The surface that the binder covers is mostly helical, a patch of alanine, leucine, valine and tyrosine side chains interspersed with arginines. It belongs to a Streptomyces protein containing an RNA polymerase sigma factor 70 region 4 type 2 domain.

Target sequence: MPGHLSHARLAPPRPTPPWSRSVTHTVHSPHPYADPAYRSLARLLALAVAEELESMPAAQRQVLVLRYYADLPIREIALVLHVPEGTIKSRLHTAQAAMRARLRQVKVI

The starting design, a 94-residue minibinder: MSKERIKELKKEFEKKVEEGDIDELLEIMGKIFFEYYEYKKENPDDEEIFELILEALQKLKEKFPKYFMPFWLLFRLYFEEEEEEEEEEEEEEE

Folding the sequences together gives this model.
Amino acid sequence: MPGHLSHARLAPPRPTPPWSRSVTHTVHSPHPYADPAYRSLARLLALAVAEELESMPAAQRQVLVLRYYADLPIREIALVLHVPEGTIKSRLHTAQAAMRARLRQVKVI
Amino acid sequence: MSKERIKELKKEFEKKVEEGDIDELLEIMGKIFFEYYEYKKENPDDEEIFELILEALQKLKEKFPKYFMPFWLLFRLYFEEEEEEEEEEEEEEE
């Protein structure tokens, strides 16, 4: 297990994501977990995914949701949205690439 | 070895979902992420343990739906997308 060796790698500020809105006074537990290697990274990655979903263009978010939440194959997504399959593949590829780039940003520095 | 640990974490996760403590669920998900990350390196063709993890994540969909999508996408995009779609695109010809 990589133990980060107390670098300032965990310095990035943690924004309050929309999905934690039900506990608006969440500052009462500012990291109850002492192991930053596995809890902080996975939590930060999940927060980054949520933020990217919120900020990406609606068309890209739509295909990601249909592909991964509804588990529809590309052909079915194209039928539901009345959009050519090639356009769905392009939107999905762009959305996946943006999501992976965001995940890499969480690990940078 | 880590296969059995992942199954134990899955059972603990499912138990904690009924208790409704999201902070504990997030902690267990983090442990599952790292344990599967190590397991996948040694078992690159694994589908069995991955499906068990996805099954556990489905529990979030019912009780904590706003937390479901981030973890669902995290696991699927991180571990499942080694390749692109090999299926060729169909011509756009309505």
């Amino acid at each position: 297990m990589p133990g980060h060796l107390s670098h300032a790698r965990l310095a990035p500020p943690r924004p309050t994501p929309p999905w934690s809105r039900s506990v608006t006074h969440t500052v009462h537990s500012p990291h109850p977990y002492a192991d930053p290697a596995y809890r902080s990274l996975a939590r930060l990655l999940a927060l980054a995914v949520a933020e990217e979903l919120e900020s990406m263009p609606a068309a890209q978010r739509q295909v990601l949701v249909l592909r991964y939440y509804a588990d529809l194959p590309i052909r079915e997504i194209a039928l539901v949205l009345h959009v050519p399959e090639g356009t769905i593949k392009s939107r999905l590829h762009t959305a996946q690439a943006a999501m992976r780039a965001r995940l890499r940003q969480v690990k940078v520095i | 070895m880590s296969k059995e640990r992942i199954k134990e974490l899955k059972k603990e996760f499912e138990k904690k979902v009924e208790e409704g403590d999201i902070d504990e669920l997030l902690e267990i998900m983090g442990k599952i992420f790292f344990e599967y990350y190590e397991y996948k390196k040694e078992n690159p063709d694994d589908e069995e343990i991955f499906e068990l993890i996805l099954e556990a994540l489905q529990k979030l969909k019912e009780k904590f739906p706003k937390y479901f999508m981030p973890f669902w996408l995290l696991f699927r995009l991180y571990f499942e997308e080694e390749e692109e779609e090999e299926e060729e695109e169909e011509e756009e010809e309505e």

All structures and outcomes here are computed, so they are plausible predictions that no measurement has verified. Residues belong to the binder unless marked as the target's. Each variant is made from, and compared with, the best design so far.

The first variant has glutamine in place of Glu38 in helix 2 and, in helix 4, threonine in place of Lys66, glutamine in place of Arg76 and alanine in place of Leu77. The starting design cannot be placed reliably on the target, so its contacts are unknown. The variant scores below it. Its own placement is also uncertain, leaving no structural explanation.

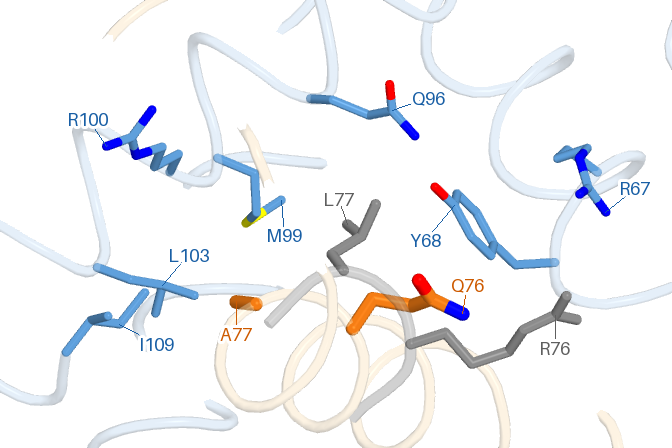
Alanine in place of Leu77 and glutamine in place of Arg76 near target Tyr68, Met99 and Arg100, with old side chains gray, new ones orange and target residues blue. The close-ups each come from a single predicted structure, whose polar contacts are dashed; a bond that most other predictions lack is treated as absent in the text.

Again from the start come lysine in place of Glu24, tyrosine in place of Leu26 and histidine in place of Phe34, all in helix 2, with asparagine in place of loop residue Glu81. The set is expected to hurt. No dependable binding mode emerges to show why.

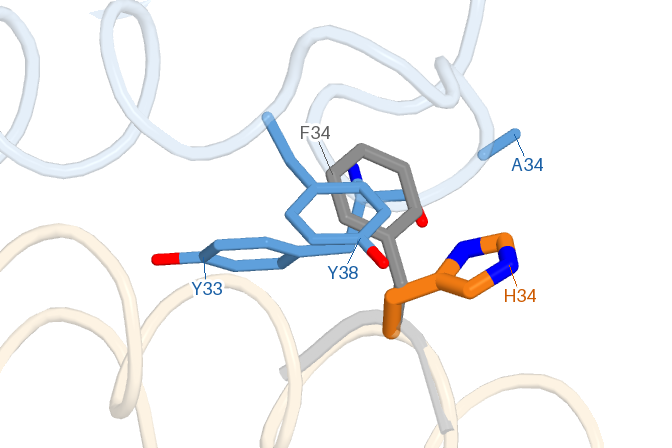
Histidine in place of Phe34 near target Tyr33 and Tyr38, with the old binder overlaid on the new pose.

Proline in place of Glu24, paired with methionine in place of Leu77, gives a poorer predicted binder. Contacts remain undefined, although proline, lacking a backbone amide hydrogen, may disturb helix 2.

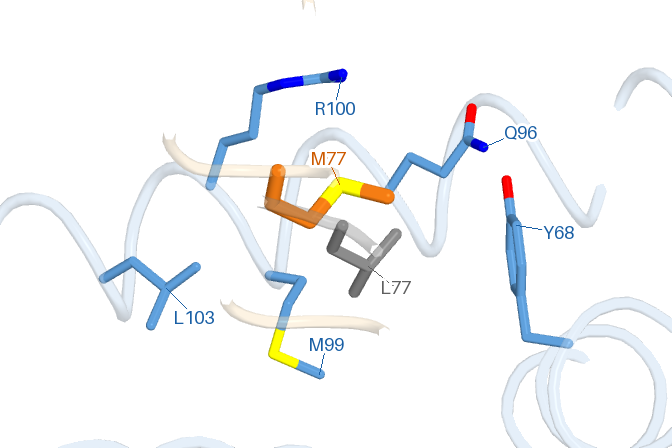
Methionine in place of Leu77, with target Tyr68, Gln96, Met99 and Arg100.

The next variant has valine in place of Ile28 in helix 2, leucine in place of Pro70 and isoleucine in place of Leu73 in helix 4, and methionine in place of loop residue Glu80. It scores far above the start, and all four mutations are carried forward. A defined interface appears: Leu70 rests on target Ala46, Val49 and Ala50, and Ile73 on target Val49. Met80 grazes target Arg100, while Val28 has no lasting partner. Leucine plausibly both regularizes helix 4 and covers a nonpolar patch, but no mutation can be credited separately.

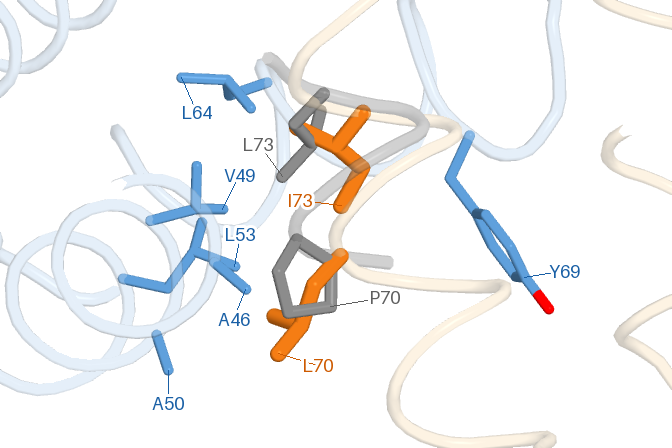
Leucine in place of Pro70 and isoleucine in place of Leu73 near target Ala46, Val49 and Ala50, with the old binder overlaid.

Leucine is now tried in place of Met69, a helix 4 residue lying against target Tyr69. The mutation is predicted to be highly damaging. The binder no longer has a reliable placement, suggesting that, in these surroundings, branched leucine cannot reproduce the fit of flexible methionine.

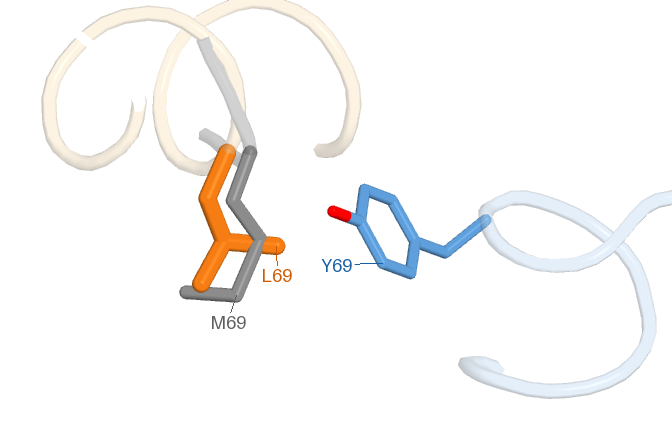
Leucine in place of Met69 beside target Tyr69, with the variant overlaid on the earlier pose.

Tyrosine in place of Met80 alters the loop residue that brushes target Arg100. This variant is predicted to bind more weakly. The tyrosine finds no stable partner, and the binder shifts, bringing Lys31 and Glu35 to target Tyr33 while Glu27 leaves target Asp35. These exchanges do not clearly explain the decline.

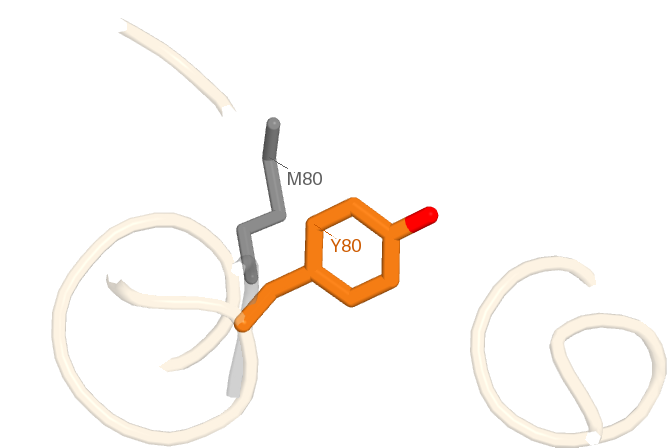
Tyrosine in place of Met80, with the old binder overlaid and no target residue near enough to draw.

Tryptophan in place of Phe33 comes with methionine in place of Phe79. Phe33, in helix 2, contacts target Leu45, whereas Phe79, in helix 4, has no consistent target contact. The pair scores far below the best design so far. The complex becomes uncertain, perhaps because tryptophan is too bulky or because Phe79 supports the binder's own fold.

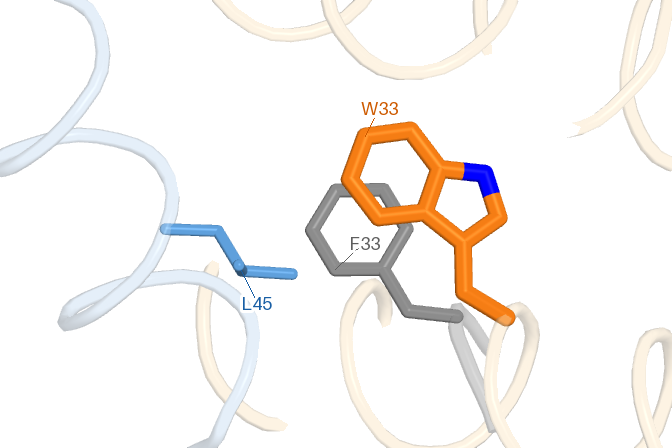
Tryptophan in place of Phe33, beside target Leu45.

Valine in place of Leu70 shortens the side chain spanning target Ala46, Val49 and Ala50. The change is expected to hurt. Valine reaches only the first two, and Tyr67 loses target Ala46 as the binder moves. Leucine's extra reach seems to matter over these small side chains.

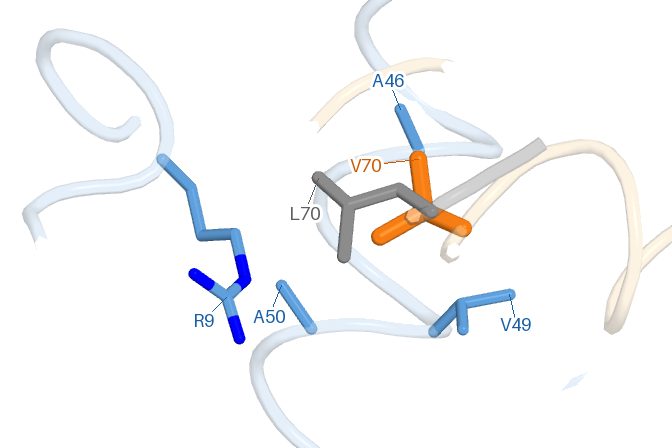
Valine in place of Leu70, with target Ala46, Val49 and Ala50.

Glutamate in place of Arg76 reverses a charge. The arginine lies against target Tyr68, hydrogen-bonds to its backbone and forms a salt bridge with target Asp71, but also sits near the positive target Arg67. The mutation is predicted to be strongly advantageous and is kept. Of those contacts, Glu76 retains only the packing against target Tyr68. The binder resettles, adding a backbone hydrogen bond from Asp23 to target Arg39 and bringing Pro65 against target Tyr69 and Met69 against target Val65. Relief of charge repulsion, together with the new seating, probably outweighs the lost interactions.

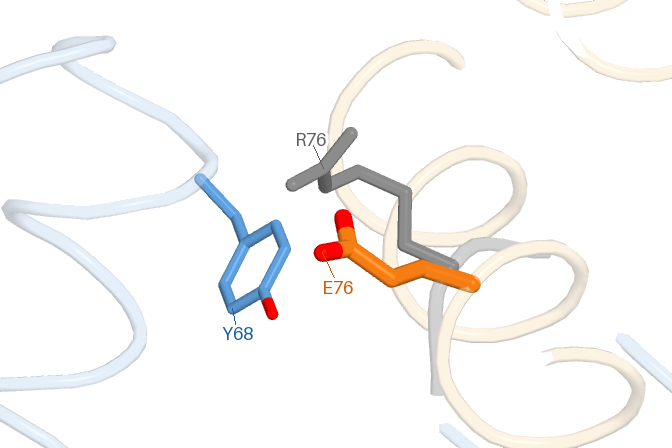
Glutamate in place of Arg76 beside target Tyr68, with the old binder overlaid.

Another variant combines arginine in place of Lys31, serine in place of Phe33, threonine in place of Phe34 and valine in place of Glu86. Lys31 and Phe34 contact target Tyr38, Phe33 meets target Leu45 and Val108, and loop residue Glu86 skims target His93. The result is a much poorer predicted binder. It sits differently, with only glancing contacts from the three new helix 2 residues and nothing steady from Val86. Trading two aromatic rings for small polar groups likely removes important hydrophobic packing.

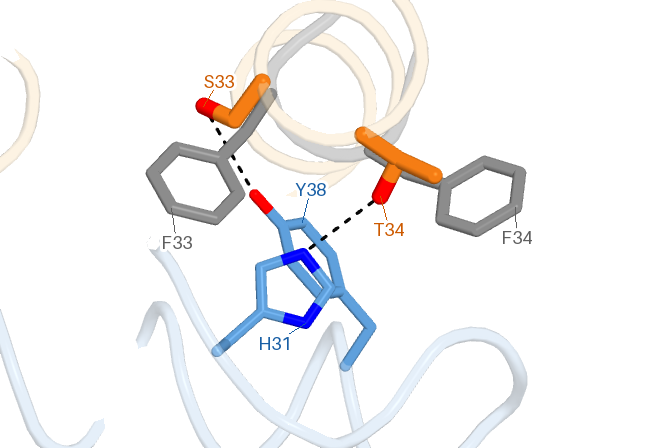
Threonine in place of Phe34 and serine in place of Phe33 near target His31 and Tyr38, with the old binder overlaid.

Tyrosine in place of Leu26 is paired with arginine in place of Glu83. Leu26 nestles against target Ala42 and Arg43, while Glu83 lies in a loop without a regular partner. Binding is predicted to be much weaker. Tyr26 meets target Arg43 and Ala46, and Arg83 stays unengaged. Although Glu76 gains a salt bridge to target Arg67, Asp23 loses target Arg39 and Met29 loses target Ala42, suggesting that the ring displaces helix 2.

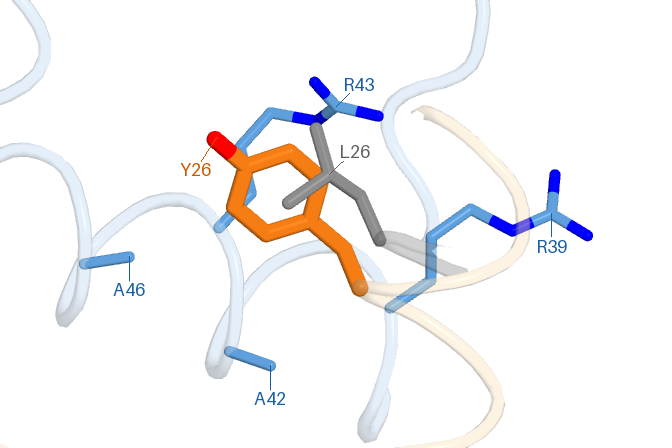
Tyrosine in place of Leu26, with target Arg39, Ala42, Arg43 and Ala46.

Glutamate in place of Asp23 and leucine in place of Glu27 alter two helix 2 acids. Asp23 forms a salt bridge with target Arg43 and a backbone hydrogen bond to target Arg39; Glu27 pairs with target Arg39 but lies near the like-charged target Asp35. The combination is expected to hurt considerably. Glu23 keeps its salt bridge but not the hydrogen bond, and Leu27 merely leans on target Arg39. Losing both polar links to that arginine is a likely cause.

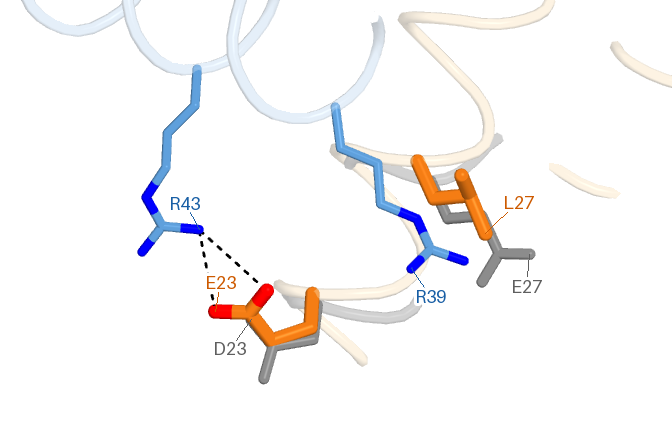
Leucine in place of Glu27 and glutamate in place of Asp23 near target Arg39 and Arg43, with the old binder overlaid.

In helix 4, leucine in place of Met69 is combined with threonine in place of Trp72. Met69 now touches target Val65, Tyr68 and Tyr69, and Trp72 touches target Arg67, Tyr68 and Asp71. This variant is predicted to bind more tightly, and both mutations are retained. Leu69 holds target Val65 and Tyr69, and Thr72 holds target Tyr68. Lys61 and Phe68 move against target Tyr69, the lysine also hydrogen-bonding to its backbone. Since leucine alone fared badly earlier, its fit apparently depends on its surroundings, possibly the smaller Thr72 or the seating that came with Glu76.

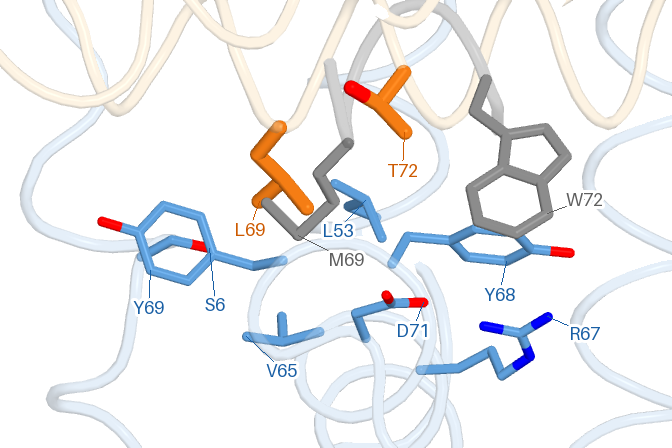
Leucine in place of Met69 and threonine in place of Trp72, with target Val65, Arg67, Tyr68 and Tyr69.

Next come asparagine in place of Glu24, tryptophan in place of Tyr37, and glutamine in place of both Leu74 and Tyr78. Glu24 has no persistent partner, Tyr37 contacts target Ile109, Leu74 spans target Leu45 and Leu103, and Tyr78 covers target Leu103 and Val108. The variant scores far below the best design so far. Asn24 and Trp37 make no stable contact, Gln74 keeps leucine's neighbors, and Gln78 only brushes the surface. Polar amides probably suit this oily patch poorly, since they give up water without gaining hydrogen bonds.

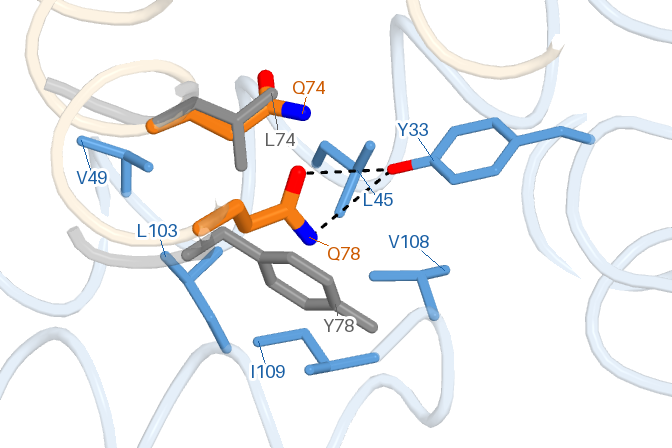
Glutamine in place of Leu74 and Tyr78, with target Leu45, Leu103 and Val108.

Tyrosine in place of Leu26 is then tested alone, at the contact with target Ala42 and Arg43. It is predicted to be severely damaging. The ring again lands on target Arg43 and Ala46, while Met29 leaves target Ala42 and Glu27 loses its salt bridge to target Arg39. Tyrosine by itself thus seems enough to unseat helix 2.

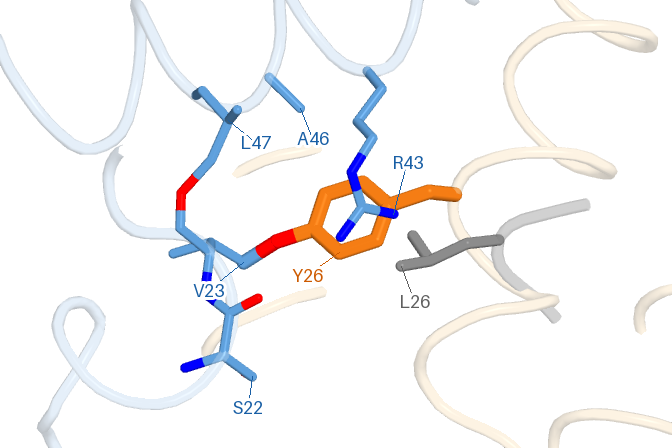
Tyrosine in place of Leu26 near target Arg43 and Ala46, with the old binder overlaid.

Phenylalanine in place of each of Lys61, Leu74 and Glu85 accompanies aspartate in place of Glu87. Lys61, in helix 3, hydrogen-bonds to the backbone of target Tyr69, and Leu74 contacts target Leu45 and Leu103. In the tail, Glu85 grazes target His93 and Glu87 has no settled contact. This is a far poorer predicted binder. Its position cannot be assigned with confidence, so the loss of lysine's hydrogen bond and crowding by the rings are only possible causes.

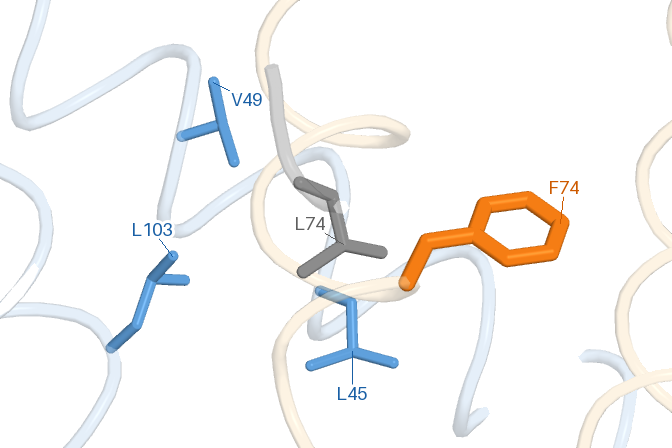
Phenylalanine in place of Leu74 near target Leu45, Val49 and Leu103, with the variant overlaid on the earlier pose.

A further variant has phenylalanine in place of Leu26, Tyr37 and Leu74, and methionine in place of Leu69. Leu26 contacts target Ala42 and Arg43, Tyr37 target Ile109, Leu74 target Leu45 and Leu103, and Leu69 target Val65 and Tyr69. The set is expected to hurt. Those partners largely remain, and Phe26 adds target Arg39, but Phe37 scarcely reaches target Ile109. Phe33 also loses target Val108 and Tyr67 loses target Ala46, so the added bulk may loosen neighboring contacts.

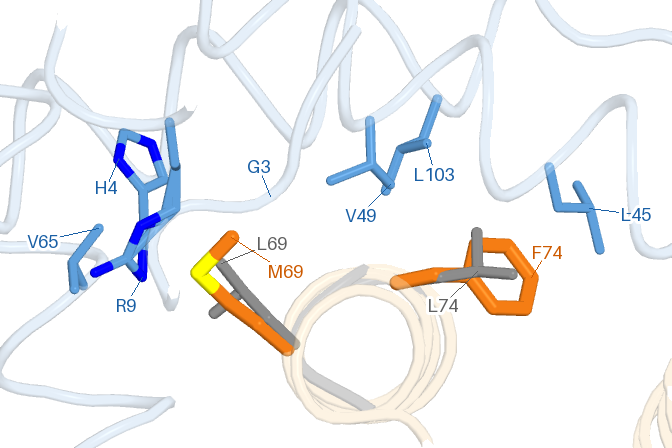
Methionine in place of Leu69 and phenylalanine in place of Leu74, with target Leu45, Val49, Val65 and Leu103.

Tyrosine in place of Leu26, the neighbor of target Ala42 and Arg43, is joined by leucine in place of Ile32, a helix 2 residue without a steady target partner. The variant scores below the best design so far. Tyr26 once more moves to target Arg43 and Ala46, while Lys31 loses target Tyr38 and Phe33 loses target Leu45. The penalty is smaller than with tyrosine alone, but Leu32 makes no lasting contact that would explain this.

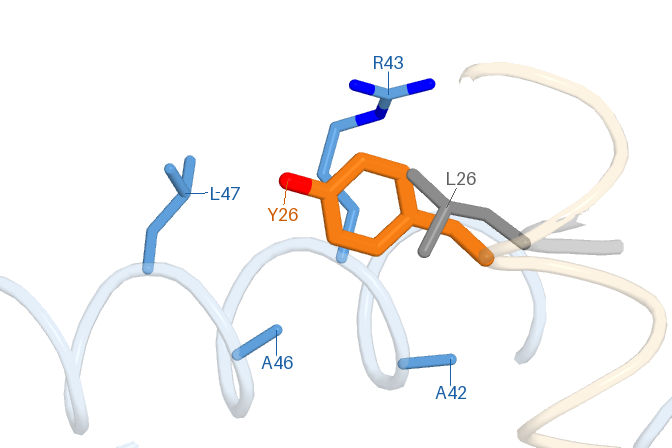
Tyrosine in place of Leu26 near target Ala42, Arg43 and Ala46, with the old binder overlaid.

The best design overall therefore carries Val28, Leu69, Leu70, Thr72, Ile73, Glu76 and Met80. It scores far above the start and has a confidently predicted interface.

Its sequence: MSKERIKELKKEFEKKVEEGDIDELLEVMGKIFFEYYEYKKENPDDEEIFELILEALQKLKEKFPKYFLLFTILFELYFMEEEEEEEEEEEEEE

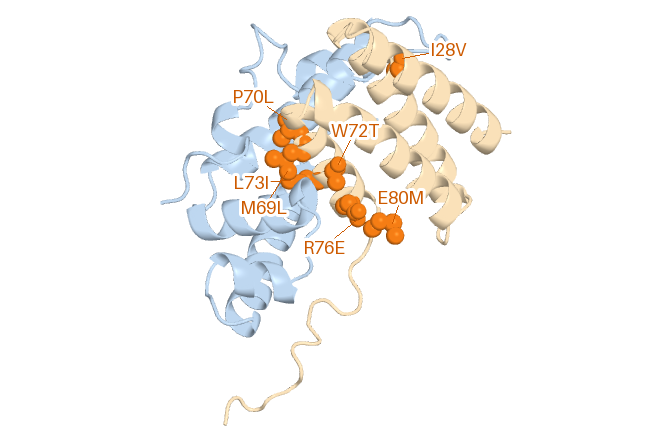
The final complex, with the target pale blue, the binder pale orange and side chains that differ from the start as orange spheres.

For this target, the predictions favor two helices presenting closely fitted hydrophobic side chains. On helix 4, Leu70 covers target Ala46, Val49 and Ala50 more fully than valine does. Ile73, Leu74, Leu77 and Tyr78 extend the nonpolar contact across target Leu45, Leu53, Met99, Leu103 and Val108. Around target Tyr68 and Tyr69, the favored arrangement is Leu69 together with a small Thr72, glutamate rather than arginine at position 76, and a hydrogen bond from Lys61 of helix 3.

On helix 2, the predictions favor acids at positions 23 and 27 facing target Arg43 and Arg39, leucine at 26, and the original aromatic residues at 33, 34 and 37. They disfavor tyrosine at 26 or 80. Less certainly, because these mutations came in groups, they also argue against polar replacements at 33, 34, 74 and 78, and against extra bulk at 33 and 74.